The target is a CENP-V/GFA domain-containing protein from Enterococcus.

Target sequence: MKTGTCLCGKVSIEVKDFHSEVGACHCSMCRKWSSGPLMTVEGGTSENITIKNEHLVTKYKSSEWAERGFCSCCGSNLFYHLLAMDTYNIPIGLFEDKEGTELSLEVYYDQKPNYYSFKNDTKKLTEADIMRMIQENFHE

Starting nanobody, numbered sequentially along its chain: EVQLVESGGGLVQPGRSLTLSCAASGFVSEFSILGWYRQAPGKQRELVAAILGDLVIFADSVKGRFTISRDNAKNSIYLQMNSLRPEDTALYYCAAKDRSNNRAYWGQGTQVTVSS

Predicted starting complex, target first:
């Protein structure tokens, strides 16, 4: 179990089964929201997380399939919530205890602008790569 | 044993909307992939939309017109199809891959016909 807190400290997110793989999403929506790639850990379903002082969380429905939550007091980005699967991605920066975490995955790499790059050894997936992986998983 | 059943297909005029549903039955602990595919007469089956982990992806031909949603209470997944075009005419399939045993499941399909 690990706990992340917003900048002002009023909202906290407890993650029961914490997964240390950090992913970076380079899509345009994540970059607009975060001023850079959105770097998260998998928070699992609503059963795996507890949000303290949730009444202070503003939720923005950024698409028909997802909500983005942020602290109404300090503006800290708190989660991306994929509604169809009830899964949360939580910004890694909310956690002070980062032992064992590593950036290992970058998605929508085809949307990454040229003004930054990570030196980490990561799996890099373009939208086309994701489409191909899905198609290959249903080959008969 | 998992069964996927599509519904909501039919005949609609161009520019109109249609919602497809996919109901899952049987014991399944978690899907690693959920998707909608379609096959037009004489064409290969193509991916329309899918959820892979925390990623949602759409074929270029449907981006901005189609969306995916879920009703947790009914264990159902939906494809909302807006601004339908004749080239969207196809047999639409729901597909899922079970994370626990890596088995793929397909529905029997629901026909969507877009014609004036």
């Amino acid at each position: 179990m690990k706990t992340g807190t917003c900048l002002c400290g009023k909202v906290s997110i407890e993650v029961k089964d914490f997964h240390s793989e950090v992913g970076a999403c380079h899509c345009s929506m994540c970059r607009k929201w975060s001023s850079g790639p959105l770097m998260t850990v998998e928070g699992g379903t609503s059963e795996n997380i507890t949000i303290k002082n949730e009444h202070l969380v503003t939720k923005y429905k950024s698409s028909e399939w997802a909500e983005r939550g942020f602290c109404s007091c300090c503006g800290s980005n708190l989660f991306y919530h994929l509604l169809a699967m009830d899964t949360y991605n939580i910004p890694i920066g909310l956690f002070e205890d980062k032992e064992g975490t590593e950036l290992s995955l970058e998605v929508y790499y085809d949307q990454k602008p040229n003004y930054y790059s990570f030196k980490n050894d990561t799996k890099k997936l373009t939208e086309a790569d994701i489409m191909r992986m899905i198609q290959e998983n249903f080959h008969e | 044993e998992v069964q996927l059943v599509e519904s909501g297909g039919g005949l609609v005029q161009p520019g109109r909307s249609l919602t497809l549903s996919c109901a899952a039955s049987g014991f399944v602990s978690e899907f690693s992939i959920l998707g909608w595919y379609r096959q037009a007469p004489g064409k290969q089956r193509e991916l329309v939309a899918a959820i892979l982990g925390d990623l949602v992806i759409f074929a270029d031909s449907v981006k901005g017109r189609f969306t995916i949603s879920r009703d947790n209470a009914k264990n159902s997944i939906y494809l909302q199809m807006n601004s339908l075009r004749p080239e969207d005419t196809a047999l639409y399939y729901c597909a899922a891959k079970d994370r626990s045993n890596n088995r793929a499941y397909w529905g029997q399909g629901t026909q969507v016909t877009v014609s004036s």

Every structure and every effect on binding described here comes from computational prediction, not from measurement.

What does F58L, in the binder's CDR2, do to the starting design?

It is predicted to impair binding. Phe58 rests against the target's Trp65, and with leucine there the nanobody can no longer be placed reliably. The smaller, nonaromatic side chain may be a poor partner for the tryptophan ring. The start remains the working design.

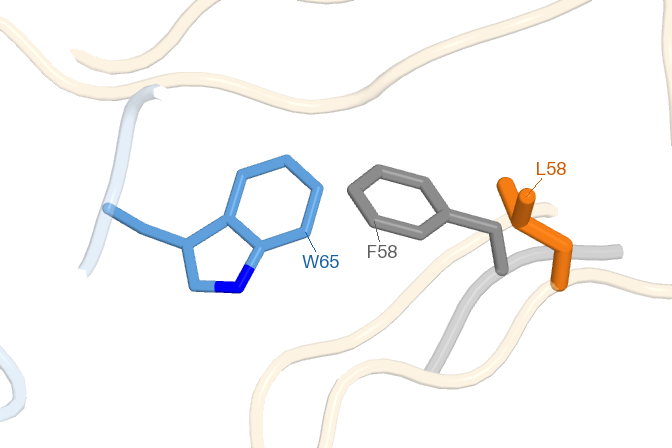
F58L beside target Trp65, with the old side chain in gray, the new one in orange and the target's residues in blue. Only one of the repeated predictions is pictured each time, with dashes for its possible hydrogen bonds; a bond that most other predictions lack is treated as absent in the text.

How does the CDR2 edit L52F fare?

Predicted affinity increases. Leu52 lies against the target's Ile134, and phenylalanine keeps that contact while also reaching Met133 on the same helix. The broader ring probably buries more of this nonpolar surface. L52F joins the working design.

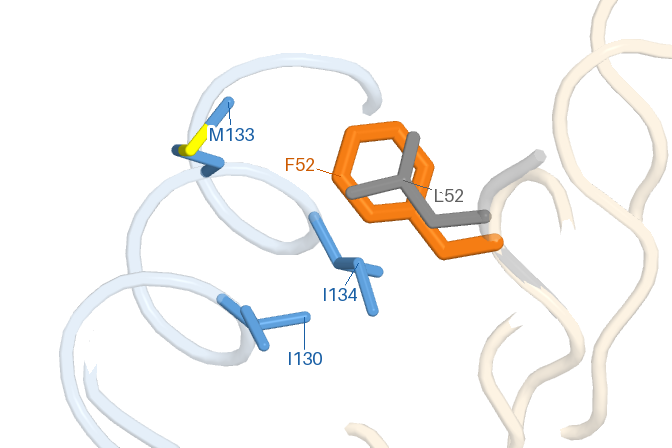
L52F with target Ile130, Met133 and Ile134.

What happens when S32G removes a side chain from CDR1?

The predicted effect is negative, so serine stays. Ser32 only grazes the target's Met85, and glycine has no consistent contact with the target. So small a loss explains little, although glycine might also loosen the loop.

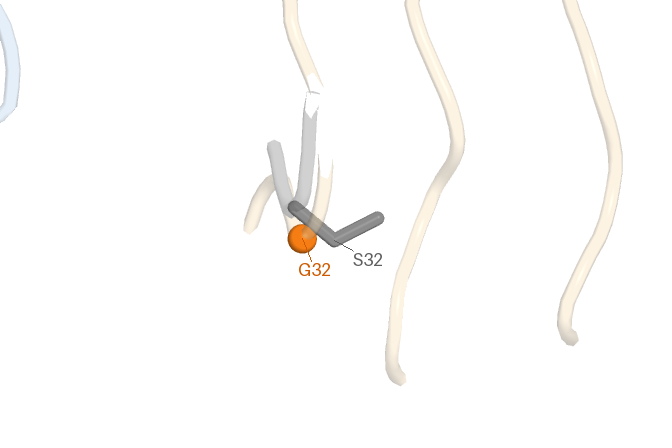
S32G, with no target residue near enough to be drawn.

And A104V, in CDR3?

This edit is predicted to stabilize the complex and is carried forward. Both residues sit against the target's Phe138, but branched valine may fit the ring more snugly. Other contacts shift too: binder Arg70 gains a hydrogen bond to the backbone of target Leu83, binder Lys97 and Trp106 stop pressing on Phe138, and binder Ile33 leaves target Ile134. The benefit may therefore not be purely local.

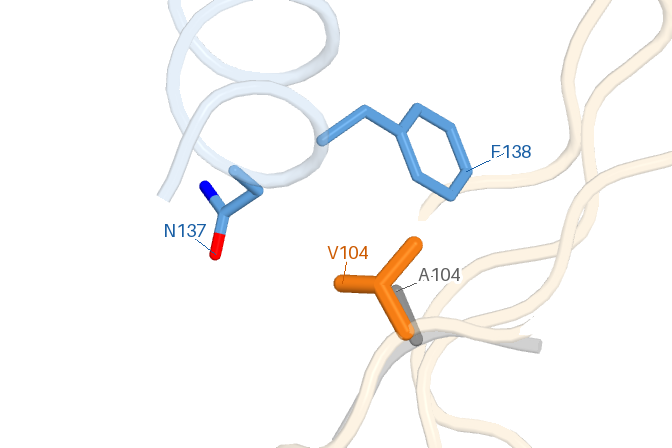
A104V with target Asn137 and Phe138.

Does it matter if L55I moves a side-chain branch in CDR2?

Yes, this design is expected to be a weaker binder and is set aside. Leu55 meets the target's Val107 and Ile130, and isoleucine keeps both while adding Tyr108. These contacts do not account for the result, and they show that touching more of the target need not help.

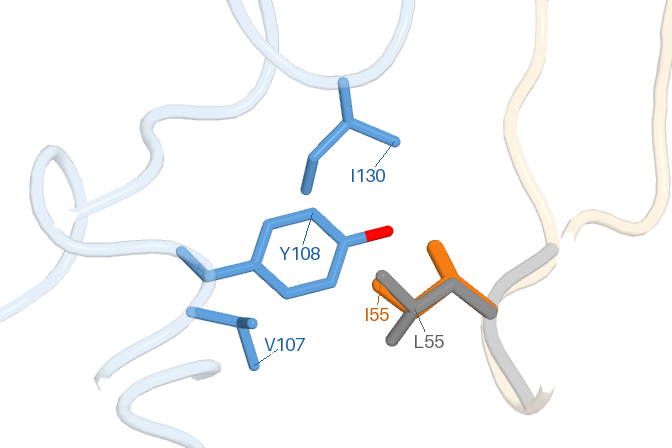
L55I with target Val107, Tyr108 and Ile130.

What if L55I comes together with L34F in CDR1 and D54T in CDR2?

The combination is predicted to improve binding, and all three edits enter the working design. Asp54 touches and hydrogen-bonds to the target's Asn89. Threonine preserves this, adds contact with Tyr80 and Thr87 in the target's strands, and forms a backbone hydrogen bond to Tyr80. Next door, binder Gly53 gains a backbone hydrogen bond to Thr87.

Ile55 again reaches target Tyr108, Phe34 only brushes target Met85 and Phe138, and binder Phe52 loses target Met133. The closer fit around Thr54 is a plausible source of the gain, but no single edit can be given the credit.

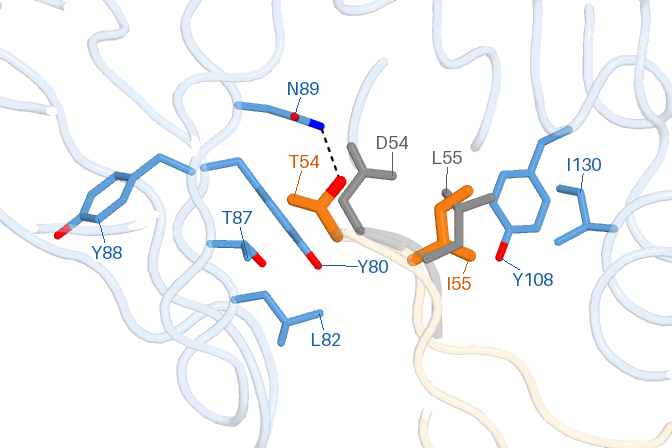
D54T and L55I with target residues including Tyr80, Thr87, Asn89, Tyr108 and Ile130.

How does a design with F34V, I57L and V104A, one edit in each CDR, compare?

Predicted affinity decreases sharply, and none of the edits is kept. Val34 settles against the target's Met85, while binder Phe31 loses it. Leu57 retains isoleucine's contacts with target Glu127, Ile130 and Met131 and adds Tyr108. Ala104 still meets target Phe138, but the bond from binder Gly53 to target Thr87 disappears. Undoing the favorable A104V probably contributes, though its share cannot be separated.

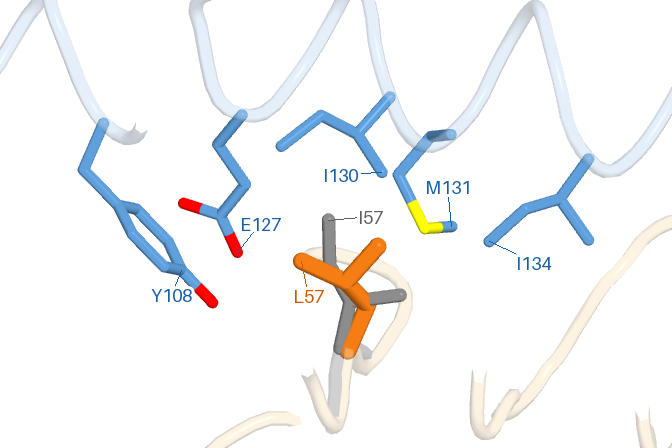
I57L with target Tyr108, Glu127, Ile130, Met131 and Ile134.

What about I57L alongside F34L and T54S?

Together they are predicted to destabilize the complex, so the working design stands. Leu34 contacts the target's Met85, and Leu57 again adds target Tyr108. Ser54 keeps the hydrogen bond to target Asn89 but gives up threonine's packing and its backbone bond to Tyr80. Binder Gly53 and Ile55 also lose target Thr87 and Ile130, respectively. Threonine's methyl group may help seat this stretch, although the accompanying edits leave that uncertain.

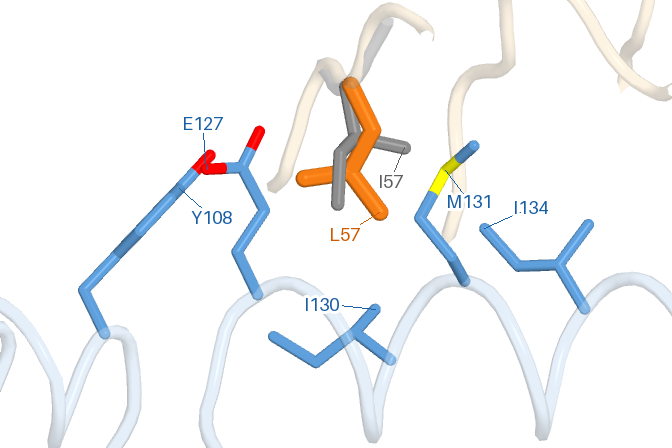
I57L among target residues Tyr108, Glu127, Ile130, Met131 and Ile134.

What comes of combining T54V and V56W in CDR2 with R103N in CDR3?

The predicted effect is strongly negative, and the edits are dropped. Val54 still lies against the target's Tyr80, Thr87 and Asn89, but the hydrogen bonds from binder positions 53 and 54 are gone. Trp56 keeps valine's contact with target Trp65 and its backbone bond to Tyr108, yet loses Leu82. Neither residue at binder position 103 engages the target consistently, which points toward the CDR2 edits as the likelier cause.

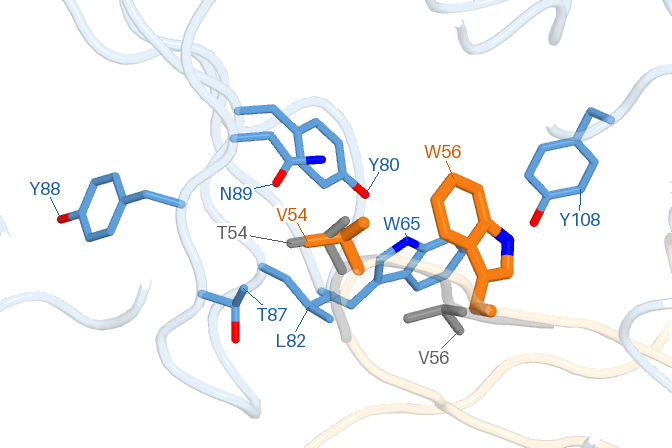
T54V and V56W with target residues including Trp65, Tyr80, Leu82, Asn89 and Tyr108.

What does adding a hydroxyl group through F58Y do?

It is predicted to impair binding severely. Where Phe58 sits against the target's Trp65, tyrosine only skims Trp65, Glu127 and Met131, and binder Gly53 loses its bond to target Thr87. The site may have no suitable room for a polar tip on the ring. Phenylalanine stays.

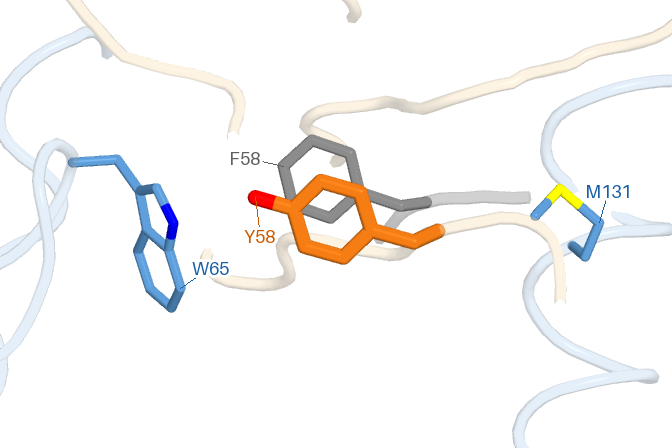
F58Y with target Trp65 and Met131.

How does the longer side chain of T54M affect the working design?

Predicted affinity is about the same, and threonine is retained. Methionine keeps the backbone bond to the target's Tyr80 and stays against Tyr80 and Asn89. It loses the Thr87 contact and the Asn89 hydrogen bond, and the backbone bonds from binder Gly53 and Val56 also disappear. Those bonds appear dispensable here, perhaps because the longer nonpolar side chain compensates.

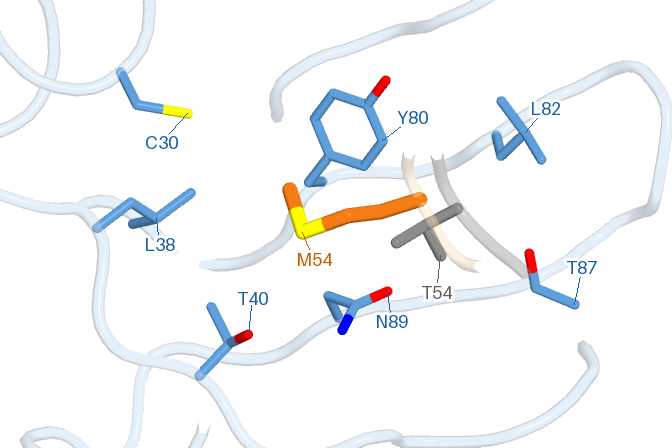
T54M with target Cys30, Leu38, Thr40, Tyr80, Leu82, Thr87 and Asn89.

What follows from A95G, at the base of CDR3?

The design is expected to be a weaker binder, so alanine remains. The methyl group of Ala95 meets the target's Phe138, whereas glycine hardly reaches it. Binder Trp106 regains contact with that ring, apparently without making up for the missing methyl or a more flexible backbone.

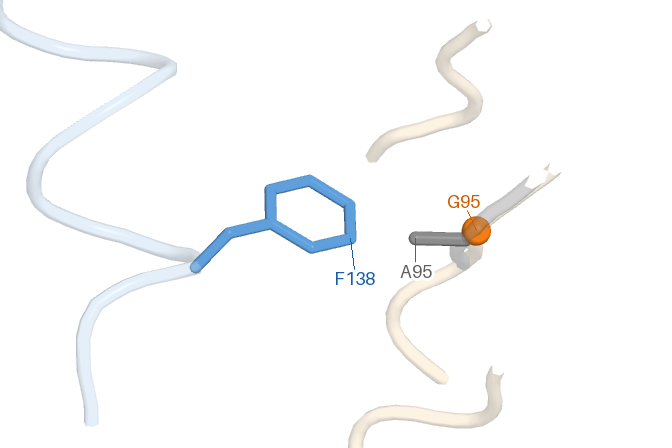
A95G with target Phe138.

Does the positive charge that N102R brings to CDR3 make a difference?

Binding is predicted to be essentially unchanged, and the edit is not adopted. Asn102 has only a glancing contact with the target's Glu140, and arginine has an equally faint one with Asn137. No salt bridge to Glu140 appears, consistent with a position at the fringe of the interface.

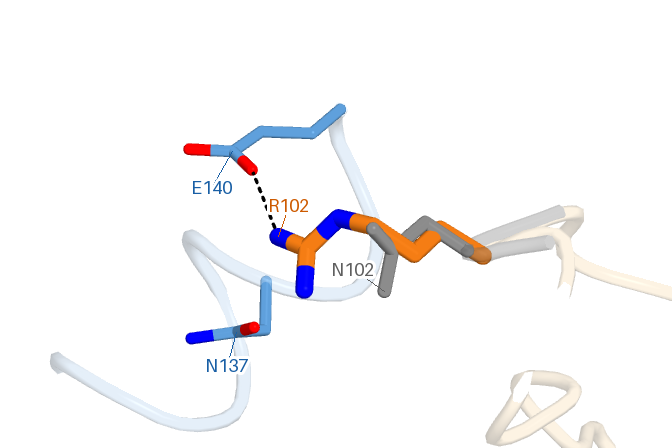
N102R with target Asn137 and Glu140.

What does V56W do on its own?

It is predicted to destabilize the complex greatly. Val56 fits against the target's Trp65 and Leu82 while its backbone hydrogen-bonds to Tyr108. With tryptophan, no dependable bound arrangement emerges, so its contacts cannot be read. The bulky ring is probably hard to accommodate, which could also help explain the earlier design containing V56W. Valine is kept.

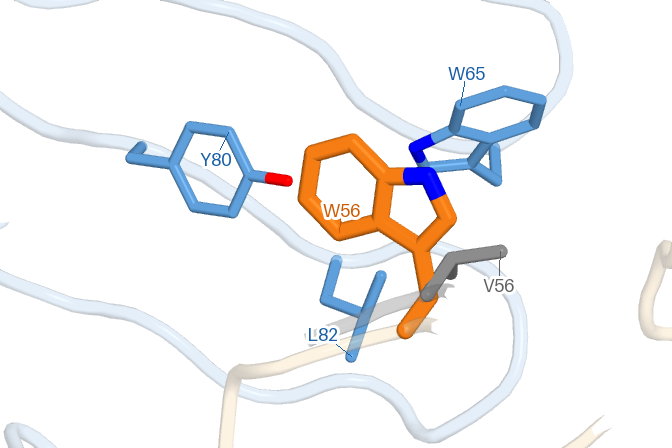
V56W with target Trp65, Tyr80 and Leu82.

How do F34Y, I57L and F58V perform as a set?

This design is expected to be a much weaker binder and is discarded. Its placement is too uncertain to show what replaces the contacts of Ile57 with the target's helix or of Phe58 with target Trp65. Losing the ring at position 58 is a reasonable suspect given F58L, but the other edits may also contribute.

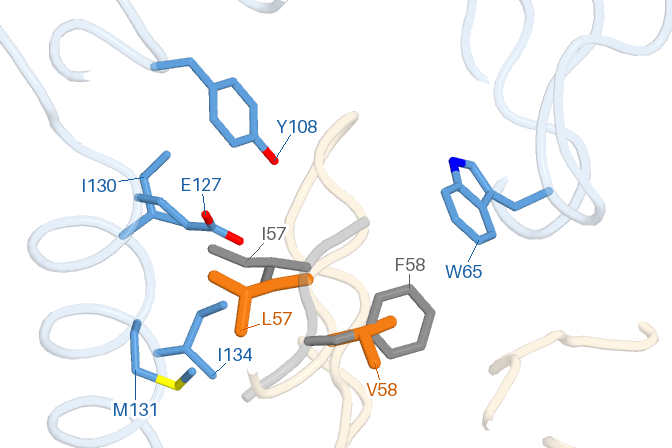
I57L and F58V with target Trp65, Tyr108, Glu127, Ile130, Met131 and Ile134.

What if V104T puts a polar side chain of similar shape into CDR3?

The predicted effect is neutral, and valine stays. Threonine remains against the target's Phe138 and adds a hydrogen bond to its backbone, while binder Lys97 loses a hydrogen bond to target Asn137. These changes may offset each other, or the shared branched shape may be what matters.

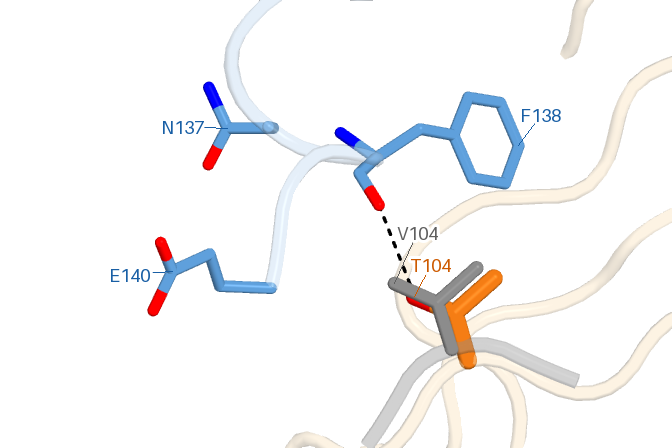
V104T with target Asn137, Phe138 and Glu140.

How does I57Y, which brings another ring into CDR2, turn out?

Predicted affinity decreases, leaving isoleucine in place. Tyrosine keeps the target's Glu127 and Met131 but trades Ile130 for Ile134, and binder Phe52 regains target Met133. The compact, branched isoleucine may follow this helical surface better than a long, flat side chain.

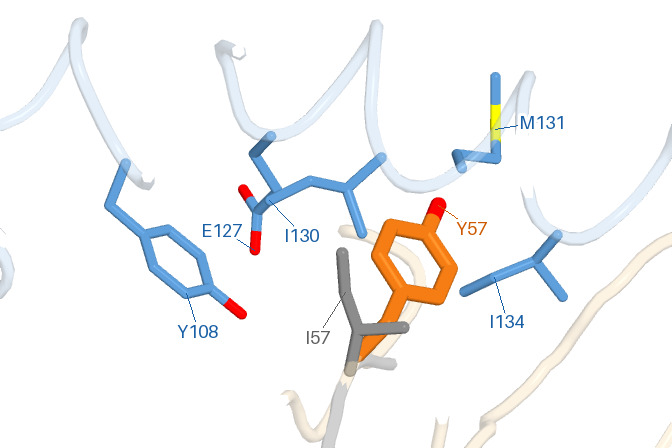
I57Y with target Tyr108, Glu127, Ile130, Met131 and Ile134.

Which design is best overall?

It is the working design carrying L34F, L52F, D54T, L55I and A104V. It is expected to be a much stronger binder than the start, and its interface is predicted with confidence.

Its sequence: EVQLVESGGGLVQPGRSLTLSCAASGFVSEFSIFGWYRQAPGKQRELVAAIFGTIVIFADSVKGRFTISRDNAKNSIYLQMNSLRPEDTALYYCAAKDRSNNRVYWGQGTQVTVSS

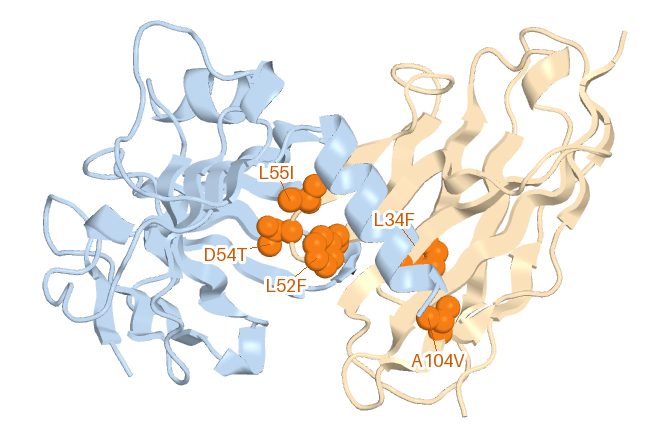
The whole final complex, with the target in pale blue, the binder in pale orange and the side chains that differ from the start as orange spheres.

So what does this target want from a binder?

The predictions favor a largely nonpolar CDR2 that spans the target's strands and helical surface. They favor phenylalanine at binder position 58 against target Trp65, a small valine at 56 against Trp65 and Leu82, isoleucine at 57 along Glu127, Ile130 and Met131, and phenylalanine at 52 on Ile134. At position 54, threonine and methionine do about equally well, both lying against target Tyr80 and Asn89 with a backbone bond to Tyr80. Phe34 and Ile55 are supported only in combination with the change at 54.

Around the target's Phe138, the predictions favor alanine over glycine at binder position 95 and a branched valine or threonine at 104, with binder Ile33 and Tyr37 completing the patch. The modelled interface also has a salt bridge from binder Lys63 to target Glu127 and hydrogen bonds from binder Arg70 and Lys97 to target Ala84 and Asn137, though no edit tests them directly.

The predictions disfavor leucine or tyrosine at binder position 58, tryptophan at 56, tyrosine at 57, and glycine at 32 or 95. Every design with Leu57 also has lower predicted affinity, although that edit never appears alone.